# Design review: a nanobody against an Actinomycetes glyoxalase

The target was a glyoxalase from Actinomycetes.

Target sequence: MIQPISYVELNSPDLDATSSFLSAAFGWRPQPFAAPDYLVAAHGDAAGVDTGIMPSRDGQPRAIPVIRVEEMAAAIERVRRHGGTVVVEPFTITGVGQGCYITDPAGLLIGLHAYDAAA

Starting nanobody (VHH), numbered sequentially rather than by an antibody scheme: EVQLQASGGGFVQPGGSLRLSCAASGSGSLTFPVGWFRQAPGKEREFVSAIDGNKKGKSYYADSVKGRFTISRDNSKNTVYLQMNSLRAEDTATYYCAPAFGFLAADDDDYWGQGTQVTVSS

Predicted complex (target, then binder):
Amino acid sequence: MIQPISYVELNSPDLDATSSFLSAAFGWRPQPFAAPDYLVAAHGDAAGVDTGIMPSRDGQPRAIPVIRVEEMAAAIERVRRHGGTVVVEPFTITGVGQGCYITDPAGLLIGLHAYDAAA
Amino acid sequence: EVQLQASGGGFVQPGGSLRLSCAASGSGSLTFPVGWFRQAPGKEREFVSAIDGNKKGKSYYADSVKGRFTISRDNSKNTVYLQMNSLRAEDTATYYCAPAFGFLAADDDDYWGQGTQVTVSS
């Protein structure tokens, strides 16, 4: 079964500038989610993926694709078998499931989400 | 998984130097952006410096440390270094190394670990 990109995280050096631009140019409506400076643009009925917008830790702009996986432990085993590296161990996102960050063998940053059955 | 361990802190006089080490343990290598962050008592954790994960890794610095601190990577030792020169009292803080991206680990004490203390005082 294909495990698709289900979310994207935008790391912005200027959260307000990025949020205002996406709203003005593309009609996004970013809203605080887990913290005042973590915004989510849920696209509702429009095709596409929901997108998080958050401050860049080191001032560098990034877009990190997030793949939805069925089970986090099994996904991590496949990542390791195929030359990937777990960079941030799985963490709980209350009410949603688990998150994780990996790199592929070339160093490409990728997030993983595994959703709880109750979420 | 990769776990990052910060070390090399100490007590130093103003104008002195220290080199911090961020060693990766566990499986994998440092092929991702790594950053140094610091937190002084009563202040928020702040960015200090970062280095990209690729072989030509570009380095970035907070304005307050530009020209005094140098970040580098030694892939053969799976370690990132922070060379701190011309230290000032305001550089006194606990220093942490961590991935220089993502969100949810920012406030998690398990994510940041214990760090390494740098104290600059006469």
């Amino acid at each position: 079964m294909i495990q698709p990109i289900s979310y994207v995280e935008l790391n912005s050096p200027d959260l307000d500038a990025t949020s205002s631009f996406l709203s003005a140019a593309f009609g996004w409506r970013p809203q605080p989610f887990a913290a005042p400076d973590y915004l989510v643009a849920a696209h509702g009925d429009a095709a596409g993926v929901d997108t998080g917008i958050m401050p860049s830790r080191d001032g560098q702009p990034r877009a990190i694709p997030v793949i939805r996986v069925e089970e986090m432990a099994a996904a991590i085993e496949r990542v390791r078998r195929h030359g990937g590296t777990v960079v941030v161990e799985p963490f709980t996102i209350t009410g949603v499931g688990q998150g994780c960050y990996i790199t592929d063998p070339a160093g490409l940053l990728i997030g993983l989400h595994a959703y709880d059955a109750a979420a | 998984e990769v776990q990052l361990q910060a070390s090399g802190g100490g007590f130093v006089q103003p104008g002195g130097s220290l080199r911090l080490s961020c060693a990766a343990s566990g499986s994998g290598s440092l092929t991702f952006p790594v950053g140094w962050f610091r937190q002084a008592p009563g202040k928020e954790r702040e960015f200090v410096s970062a280095i990209d994960g690729n072989k030509k890794g570009k380095s970035y610095y907070a304005d307050s440390v530009k020209g005094r601190f140098t970040i580098s990577r030694d892939n053969s030792k799976n370690t990132v270094y922070l060379q701190m020169n011309s230290l000032r009292a305001e550089d006194t803080a606990t220093y942490y190394c961590a991935p220089a991206f993502g969100f949810l680990a920012a406030d998690d004490d398990d994510y940041w670990g214990q760090g390494t203390q740098v104290t600059v005082s006469s």

Every structure and binding outcome here came from prediction, and nothing was measured.

## Trial 1: F32M and F103Y

In the starting binder, Phe32 of CDR1 rested against the target's Val87, and Phe103 of CDR3 lay against the target's Tyr38 and Met54. Replacing both was predicted to be beneficial, and the variant became the incumbent, the best design so far and the base for further replacements.

Met32 kept the Val87 contact. Tyr103 retained both neighbors and added packing and a hydrogen bond with the target's Asp37, while binder Phe101 picked up target Val88. A hydroxyl plausibly suited a surface bordered by a carboxylate, but this trial could not apportion the credit.

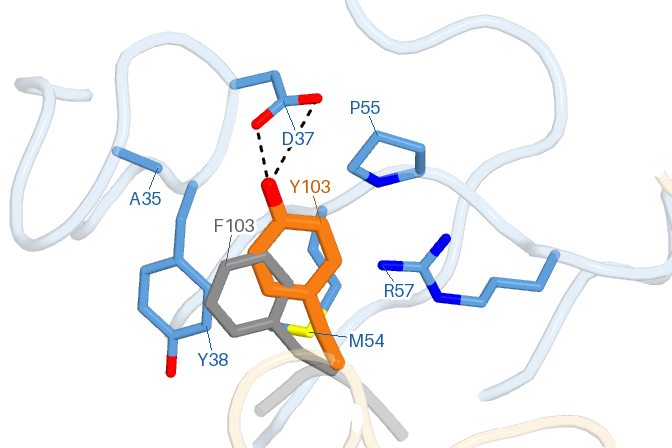
F103Y near target Asp37, Tyr38 and Met54, with the old side chain in gray, the new one in orange and target residues in blue. In every panel, a dashed line is a polar contact in that particular model; some don't hold up in repeat predictions, and the text doesn't count them.

## Trial 2: P33L and L104P

The binder's Pro33, in CDR1, sat against the target's Arg62, whereas Leu104, in CDR3, had no consistent partner. The calculation strongly disfavored the double replacement, and it was dropped.

The variant could not be placed reliably on the target. Removing a proline from one loop and adding one to another may have reshaped either.

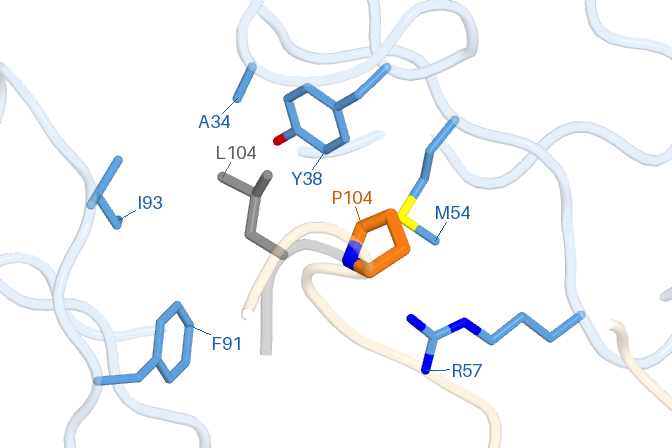
L104P with target Tyr38, Met54, Arg57 and Phe91.

## Trial 3: T31N and G102P

Thr31 in the binder's CDR1 only grazed the target's Thr85, Val87 and Thr103, and Gly102 in CDR3 brushed target Tyr101. Predicted binding was weaker with these replacements, so the incumbent stayed.

Asn31 made faint contact with target Thr103, Ala106 and Gly107. Pro102 leaned on target Tyr101 and formed a backbone hydrogen bond to Arg57, which binder Tyr103 now also touched. However, binder Ala100 lost its backbone hydrogen bond to target Arg62. Proline may have strained CDR3, although Asn31 could also have been responsible.

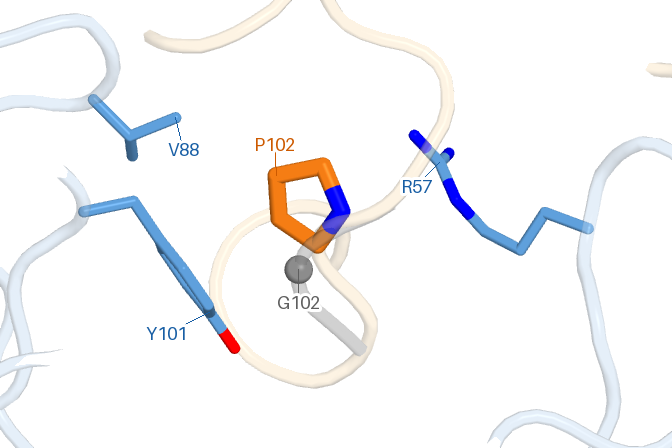
G102P beside target Arg57, Val88 and Tyr101.

## Trial 4: M32K and P33Q

These neighboring CDR1 residues of the binder contacted the target's Val87 (Met32) and Arg62 (Pro33). Together the replacements were predicted to be highly damaging, and neither was kept.

No dependable binding arrangement emerged. Lysine would have brought a charge up to a nonpolar valine, and glutamine would have removed proline's backbone restraint. Either could have accounted for the loss.

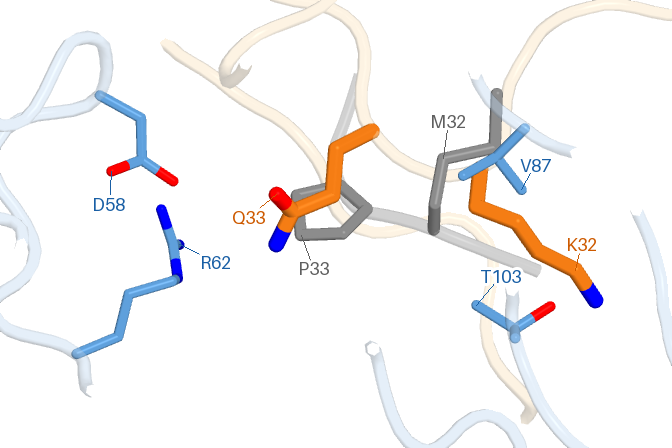
M32K and P33Q with target Asp58, Arg62, Val87 and Thr103.

## Trial 5: F101Y

The binder's Phe101, in CDR3, nestled among the target's Ile64, Val88, Tyr101 and Leu109. With tyrosine there, predicted binding was much weaker, and the incumbent stood.

The complex no longer had a well-defined geometry. Since the only addition was a hydroxyl, the likely explanation was a snug, largely hydrophobic pocket with no room or hydrogen-bond partner for it.

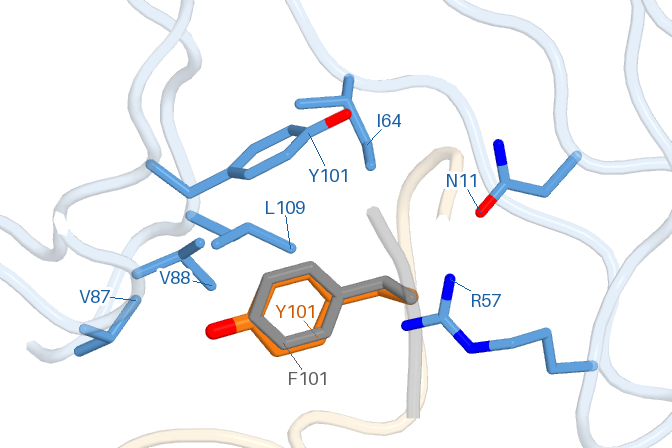
F101Y among target Ile64, Val88, Tyr101 and Leu109.

## Trial 6: G28Y

Gly28, in the binder's CDR1, made no lasting contact with the target. The replacement was disfavored by the calculation and was discarded.

The variant's position on the target was uncertain, and no lost contact at this residue explained the result. The loop may have needed glycine's backbone freedom, or lacked space for a large ring.

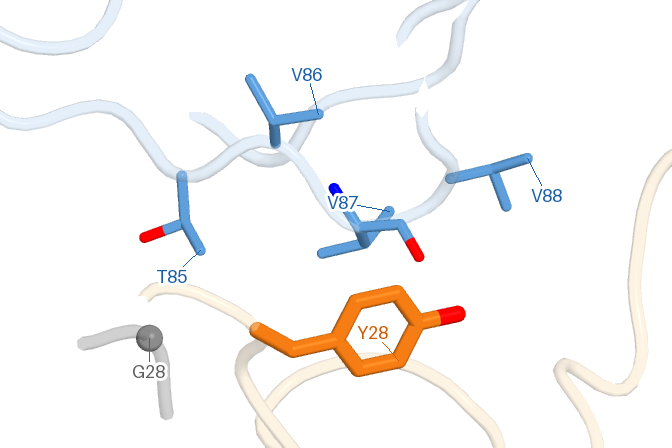
G28Y near target Thr85 through Val88, with the variant superimposed on the earlier design's pose.

## Trial 7: Y111Q

Tyr111, at the end of the binder's CDR3, lay against the target's Val88. Glutamine was predicted to be strongly advantageous, and this variant took over as the incumbent.

Gln111 itself had no persistent partner, but binder Pro99 and Phe101 each gained a backbone hydrogen bond to the target's Arg57. The benefit therefore appeared indirect: removing the bulky ring may have let the central part of CDR3 seat more closely.

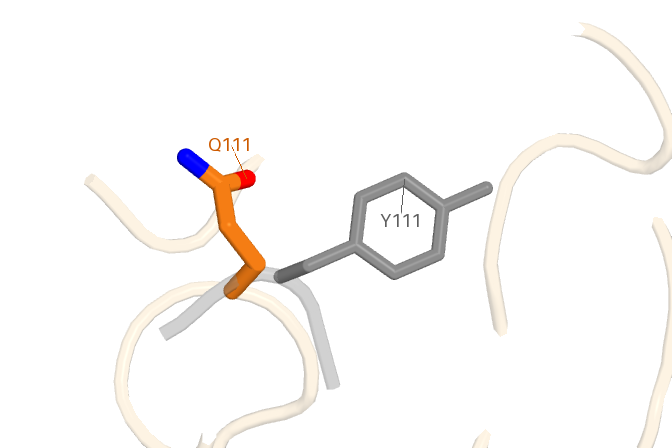
Y111Q, with the old binder superimposed on the new pose and no target residue near enough to be drawn.

## Trial 8: S29L and F101Y

Ser29 in the binder's CDR1 was hydrogen-bonded, backbone to backbone, with the target's Val86. Binder Phe101 contacted target Arg62, Ile64, Val88, Tyr101 and Leu109, and its backbone bonded to Arg57. The pair was predicted to be severely deleterious and was not adopted.

The calculation found no convincing placement. F101Y had done the same on its own in trial 5, so it was probably sufficient here, leaving the effect of Leu29 unknown.

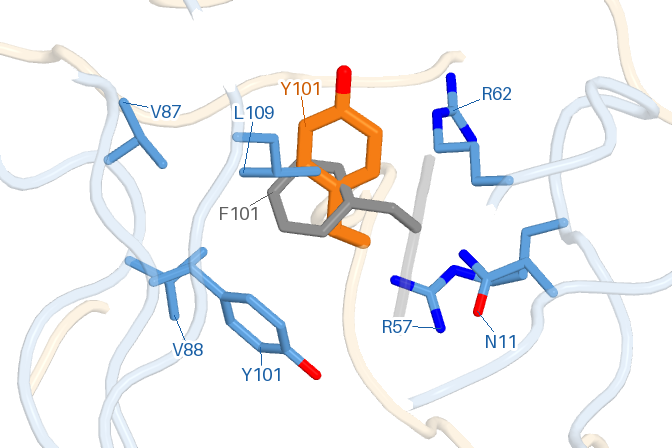
F101Y with target Arg57, Arg62, Val88, Tyr101 and Leu109.

## Trial 9: S27G

The binder's Ser27, in CDR1, formed hydrogen bonds with the target's Arg80, on a helix, and Glu89, in a loop. Glycine made predicted binding weaker, so serine was retained.

Gly27 merely skimmed Glu89. Elsewhere, binder Asp52 gained a salt bridge with target Arg62, while binder Trp112 lost contact with target Arg57. Losing a small hydroxyl-bearing side chain between charged partners was the simplest explanation, though a looser loop may have contributed.

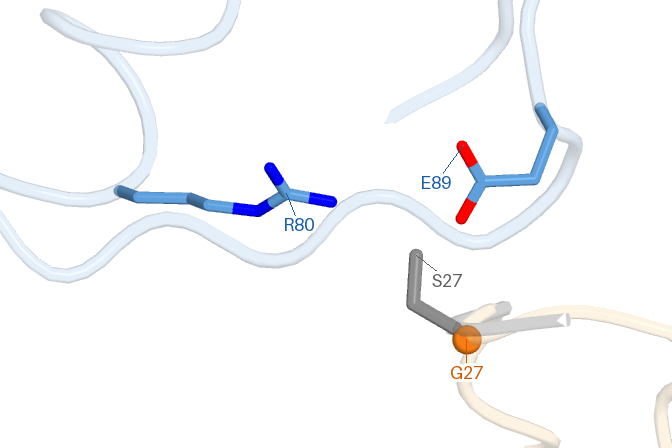
S27G next to target Arg80 and Glu89.

## Trial 10: L104K

In this incumbent, the binder's Leu104 in CDR3 rested against the target's Arg57. Lysine was predicted to be neutral, and the incumbent was left unchanged.

Lys104 lay against target Phe91 instead. Binder Thr31 gained a hydrogen bond to target Thr103, and binder Tyr103 reached target Arg57 and Val88. In exchange, binder Pro99 and Phe101 lost Val88, and Gly102 lost its backbone bond to Arg57. These shifts apparently balanced, suggesting that leucine's hydrophobic side chain was not essential.

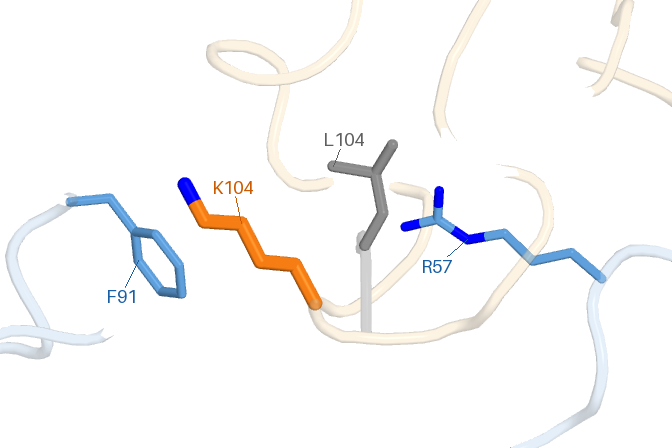
L104K with target Arg57 and Phe91.

## Trial 11: T31P and P33L

Within the binder's CDR1, Thr31 lightly touched the target's Thr85, Val87 and Thr103, and Pro33 lay against Arg62. This combination was heavily disfavored by the calculation and was set aside.

No reliable complex was obtained. Every variant lacking Pro33 had now fared very poorly, which suggested that its ring helped shape CDR1. It was never replaced alone, however, and a proline at position 31 could itself have distorted the loop.

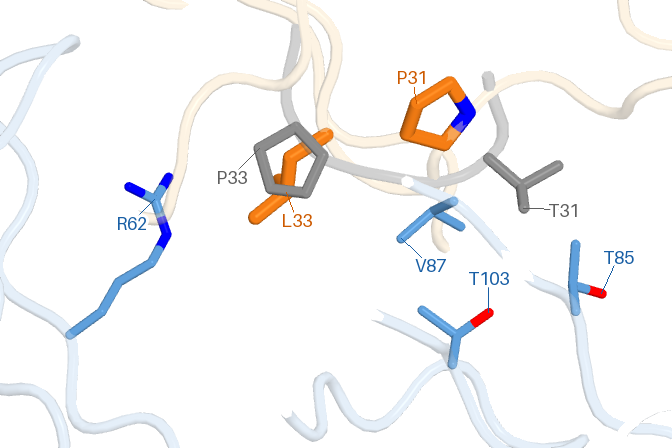
T31P and P33L with target Arg62, Thr85, Val87 and Thr103.

## Trial 12: M32F

This replacement restored the starting residue in the binder's CDR1, where Met32 contacted the target's Val87. It was predicted to be very damaging, and methionine stayed.

Phe32 still touched Val87, but binder Gln3 lost its contact with target Val88 and its hydrogen bond to the Glu89 backbone, and binder Ser27 lost its bond to Glu89. The binder's Glu1 now pressed against Glu89, bringing like charges together. Flexible methionine probably fitted where a rigid ring displaced this edge of the binder. That supported a role for Met32 in trial 1, although the background had since changed.

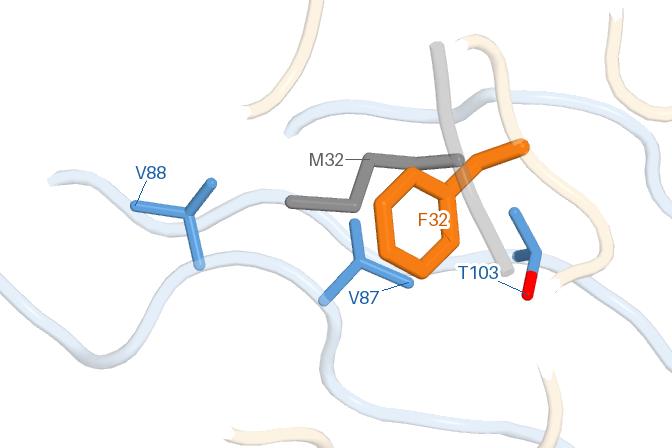
M32F beside target Val87, Val88 and Thr103.

## Trial 13: P99N and G102S

In the binder's CDR3, Pro99 touched the target's Val88 and made a backbone hydrogen bond to Arg57, while the Gly102 backbone bonded to target Asn11 and Arg57. Predicted binding became far weaker, and both replacements were dropped.

The variant had no trustworthy docked position. Proline restricts the backbone and glycine permits unusual angles, so losing either may have disturbed the shape behind these hydrogen bonds. Their effects could not be separated.

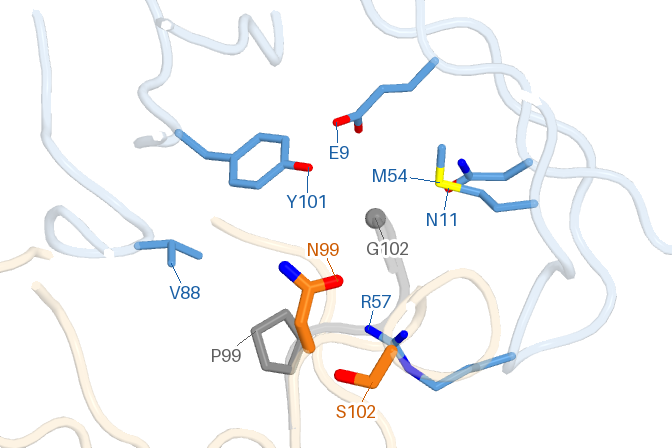
P99N and G102S near target Asn11, Arg57 and Val88, with the variant overlaid on the earlier design's pose.

## Trial 14: F101Y

Tyrosine was tried alone at binder position 101, this time with Gln111 present. Phe101 was enclosed by the target's Arg62, Ile64, Val88, Tyr101 and Leu109, with its backbone bonded to Arg57. The calculation strongly disfavored the replacement, and the incumbent remained.

As before, the binder could not be positioned with confidence. The pocket's apparent intolerance of a hydroxyl thus held with either residue at position 111.

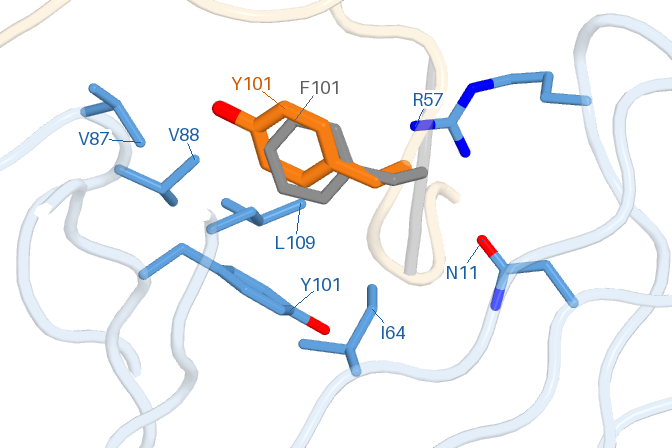
F101Y surrounded by target Arg57, Ile64, Val88, Tyr101 and Leu109.

## Trial 15: F101L

Leucine was placed at the same CDR3 position, where the binder's Phe101 filled that pocket and bonded through its backbone to the target's Arg57. The change was predicted to be highly deleterious and was not carried forward.

No clear binding mode was found. Hydrophobicity alone was apparently insufficient, since leucine is smaller and lacks a flat aromatic face. Taken with the tyrosine results, this pointed to a pocket closely matched to phenylalanine in both shape and polarity.

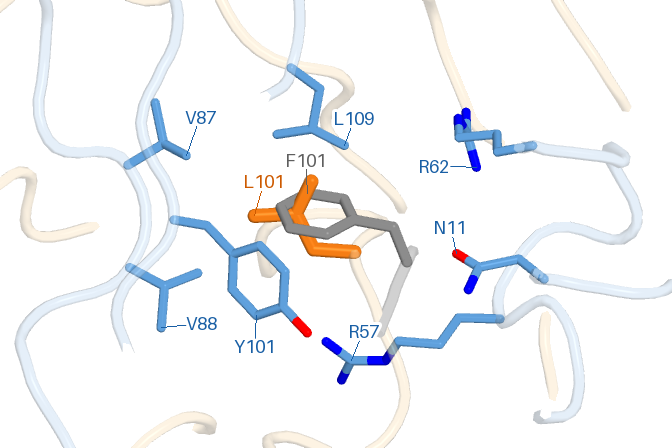
F101L with target Arg57, Arg62, Val88, Tyr101 and Leu109.

## Trial 16: L104P

The binder's Leu104, in CDR3 and in contact with the target's Arg57, was replaced by proline alone. Predicted binding was stronger, making this variant the new incumbent.

Pro104 settled against target Tyr38. Binder Tyr103 gained contacts with target Val88 and Phe91, and binder Thr31 formed a hydrogen bond to target Thr103. Binder Ser27 and Gly28 lost hydrogen bonds to target Glu89, and Ala100 lost its backbone bond to target Arg62. Because lysine had been neutral here, the gain plausibly came from proline setting the loop's shape. The result also cast suspicion on P33L in trial 2, albeit in a different background.

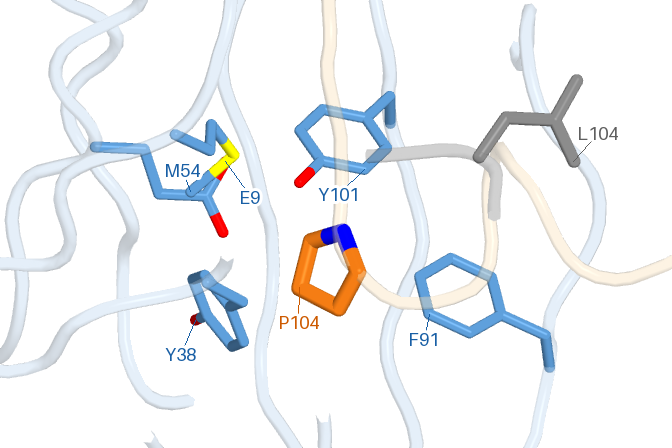
L104P near target Tyr38, Met54 and Phe91, with the old binder overlaid on the new pose.

## Trial 17: S29V and A100Q

Binder Ser29, in CDR1, touched the target's Thr85 and shared a backbone hydrogen bond with Val86, while Ala100, in CDR3, sat against target Asp58. The two replacements were predicted to be severely damaging, so the incumbent was kept.

The variant's placement was unresolved. Branched valine might have disturbed the backbone pairing, or glutamine might have crowded a space suited to alanine. Neither was tested alone.

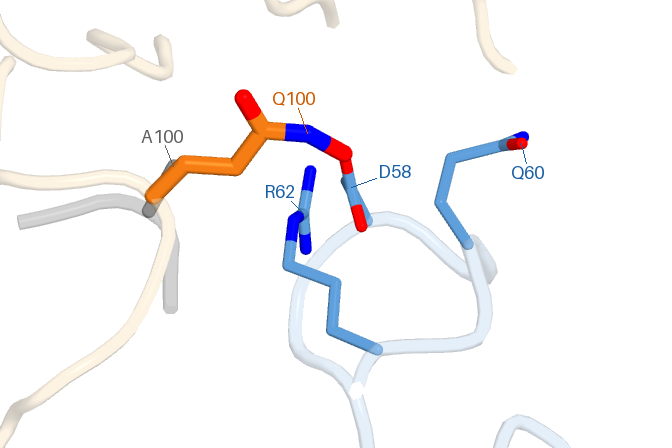
A100Q beside target Asp58, Gln60 and Arg62.

## Trial 18: A106P

Ala106 in the binder's CDR3 lay against the target's Arg57 and hydrogen-bonded to it through the backbone. Proline was predicted to be deleterious here, and alanine was retained.

Pro106 had no consistent target contact. Its constrained backbone probably turned this stretch away from Arg57, in contrast to the useful restraint inferred at position 104.

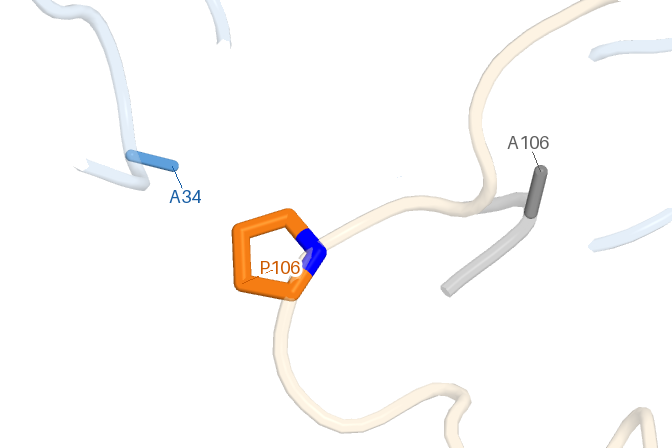
A106P near target Ala34, with the old binder superimposed on the new pose.

## The final design

The best design overall came from trial 16 and carried F32M, F103Y, L104P and Y111Q. Its predicted binding was much stronger than that of the starting nanobody, with moderate confidence in the modelled interface.

Final sequence: EVQLQASGGGFVQPGGSLRLSCAASGSGSLTMPVGWFRQAPGKEREFVSAIDGNKKGKSYYADSVKGRFTISRDNSKNTVYLQMNSLRAEDTATYYCAPAFGYPAADDDDQWGQGTQVTVSS

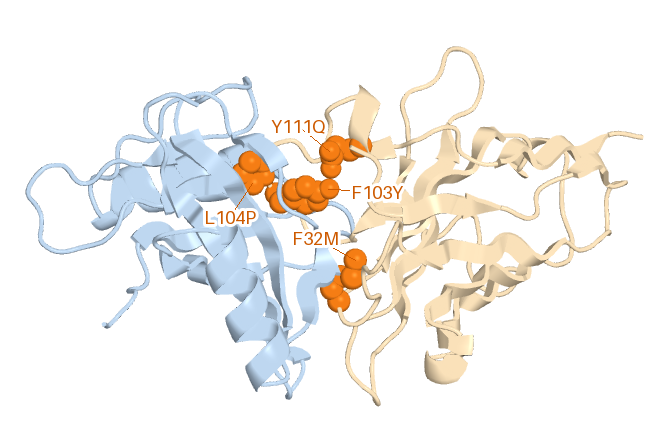
The whole final complex, with the target in pale blue, the binder in pale orange and the side chains that differ from the start as orange spheres.

## What this target wants from a binder

The predictions favored, most clearly, phenylalanine at binder position 101, in the pocket formed by the target's Arg62, Ile64, Val88, Tyr101 and Leu109. Neither tyrosine nor leucine could substitute.

Around it, they favored a CDR3 shaped for backbone hydrogen bonds, from Pro99 and Ala106 to the target's Arg57 and from Gly102 to its Asn11. Arg57 also met binder Phe37 and Trp112 and formed a salt bridge with binder Asp107. Proline was preferred at 104, against target Tyr38, and glutamine over tyrosine at 111. Binder Tyr103 ended against target Val88, Phe91 and Tyr101 without its early bond to Asp37, so the value of its hydroxyl remained unproven.

In CDR1, the calculation favored flexible methionine at 32 against target Val87, and serine at 27 and glycine at 28 in the backgrounds tested. Keeping Ser29 paired with target Val86 and Pro33 against target Arg62 looked prudent, though the evidence for these, as for Pro99, Ala100 and Gly102, came only from double replacements.

The predictions argued against large rings at binder positions 28, 32 and 111, proline at 106, and either replacement tried at 101. Overall, they favored side chains that appeared to let the loops seat well, even at the cost of a direct contact.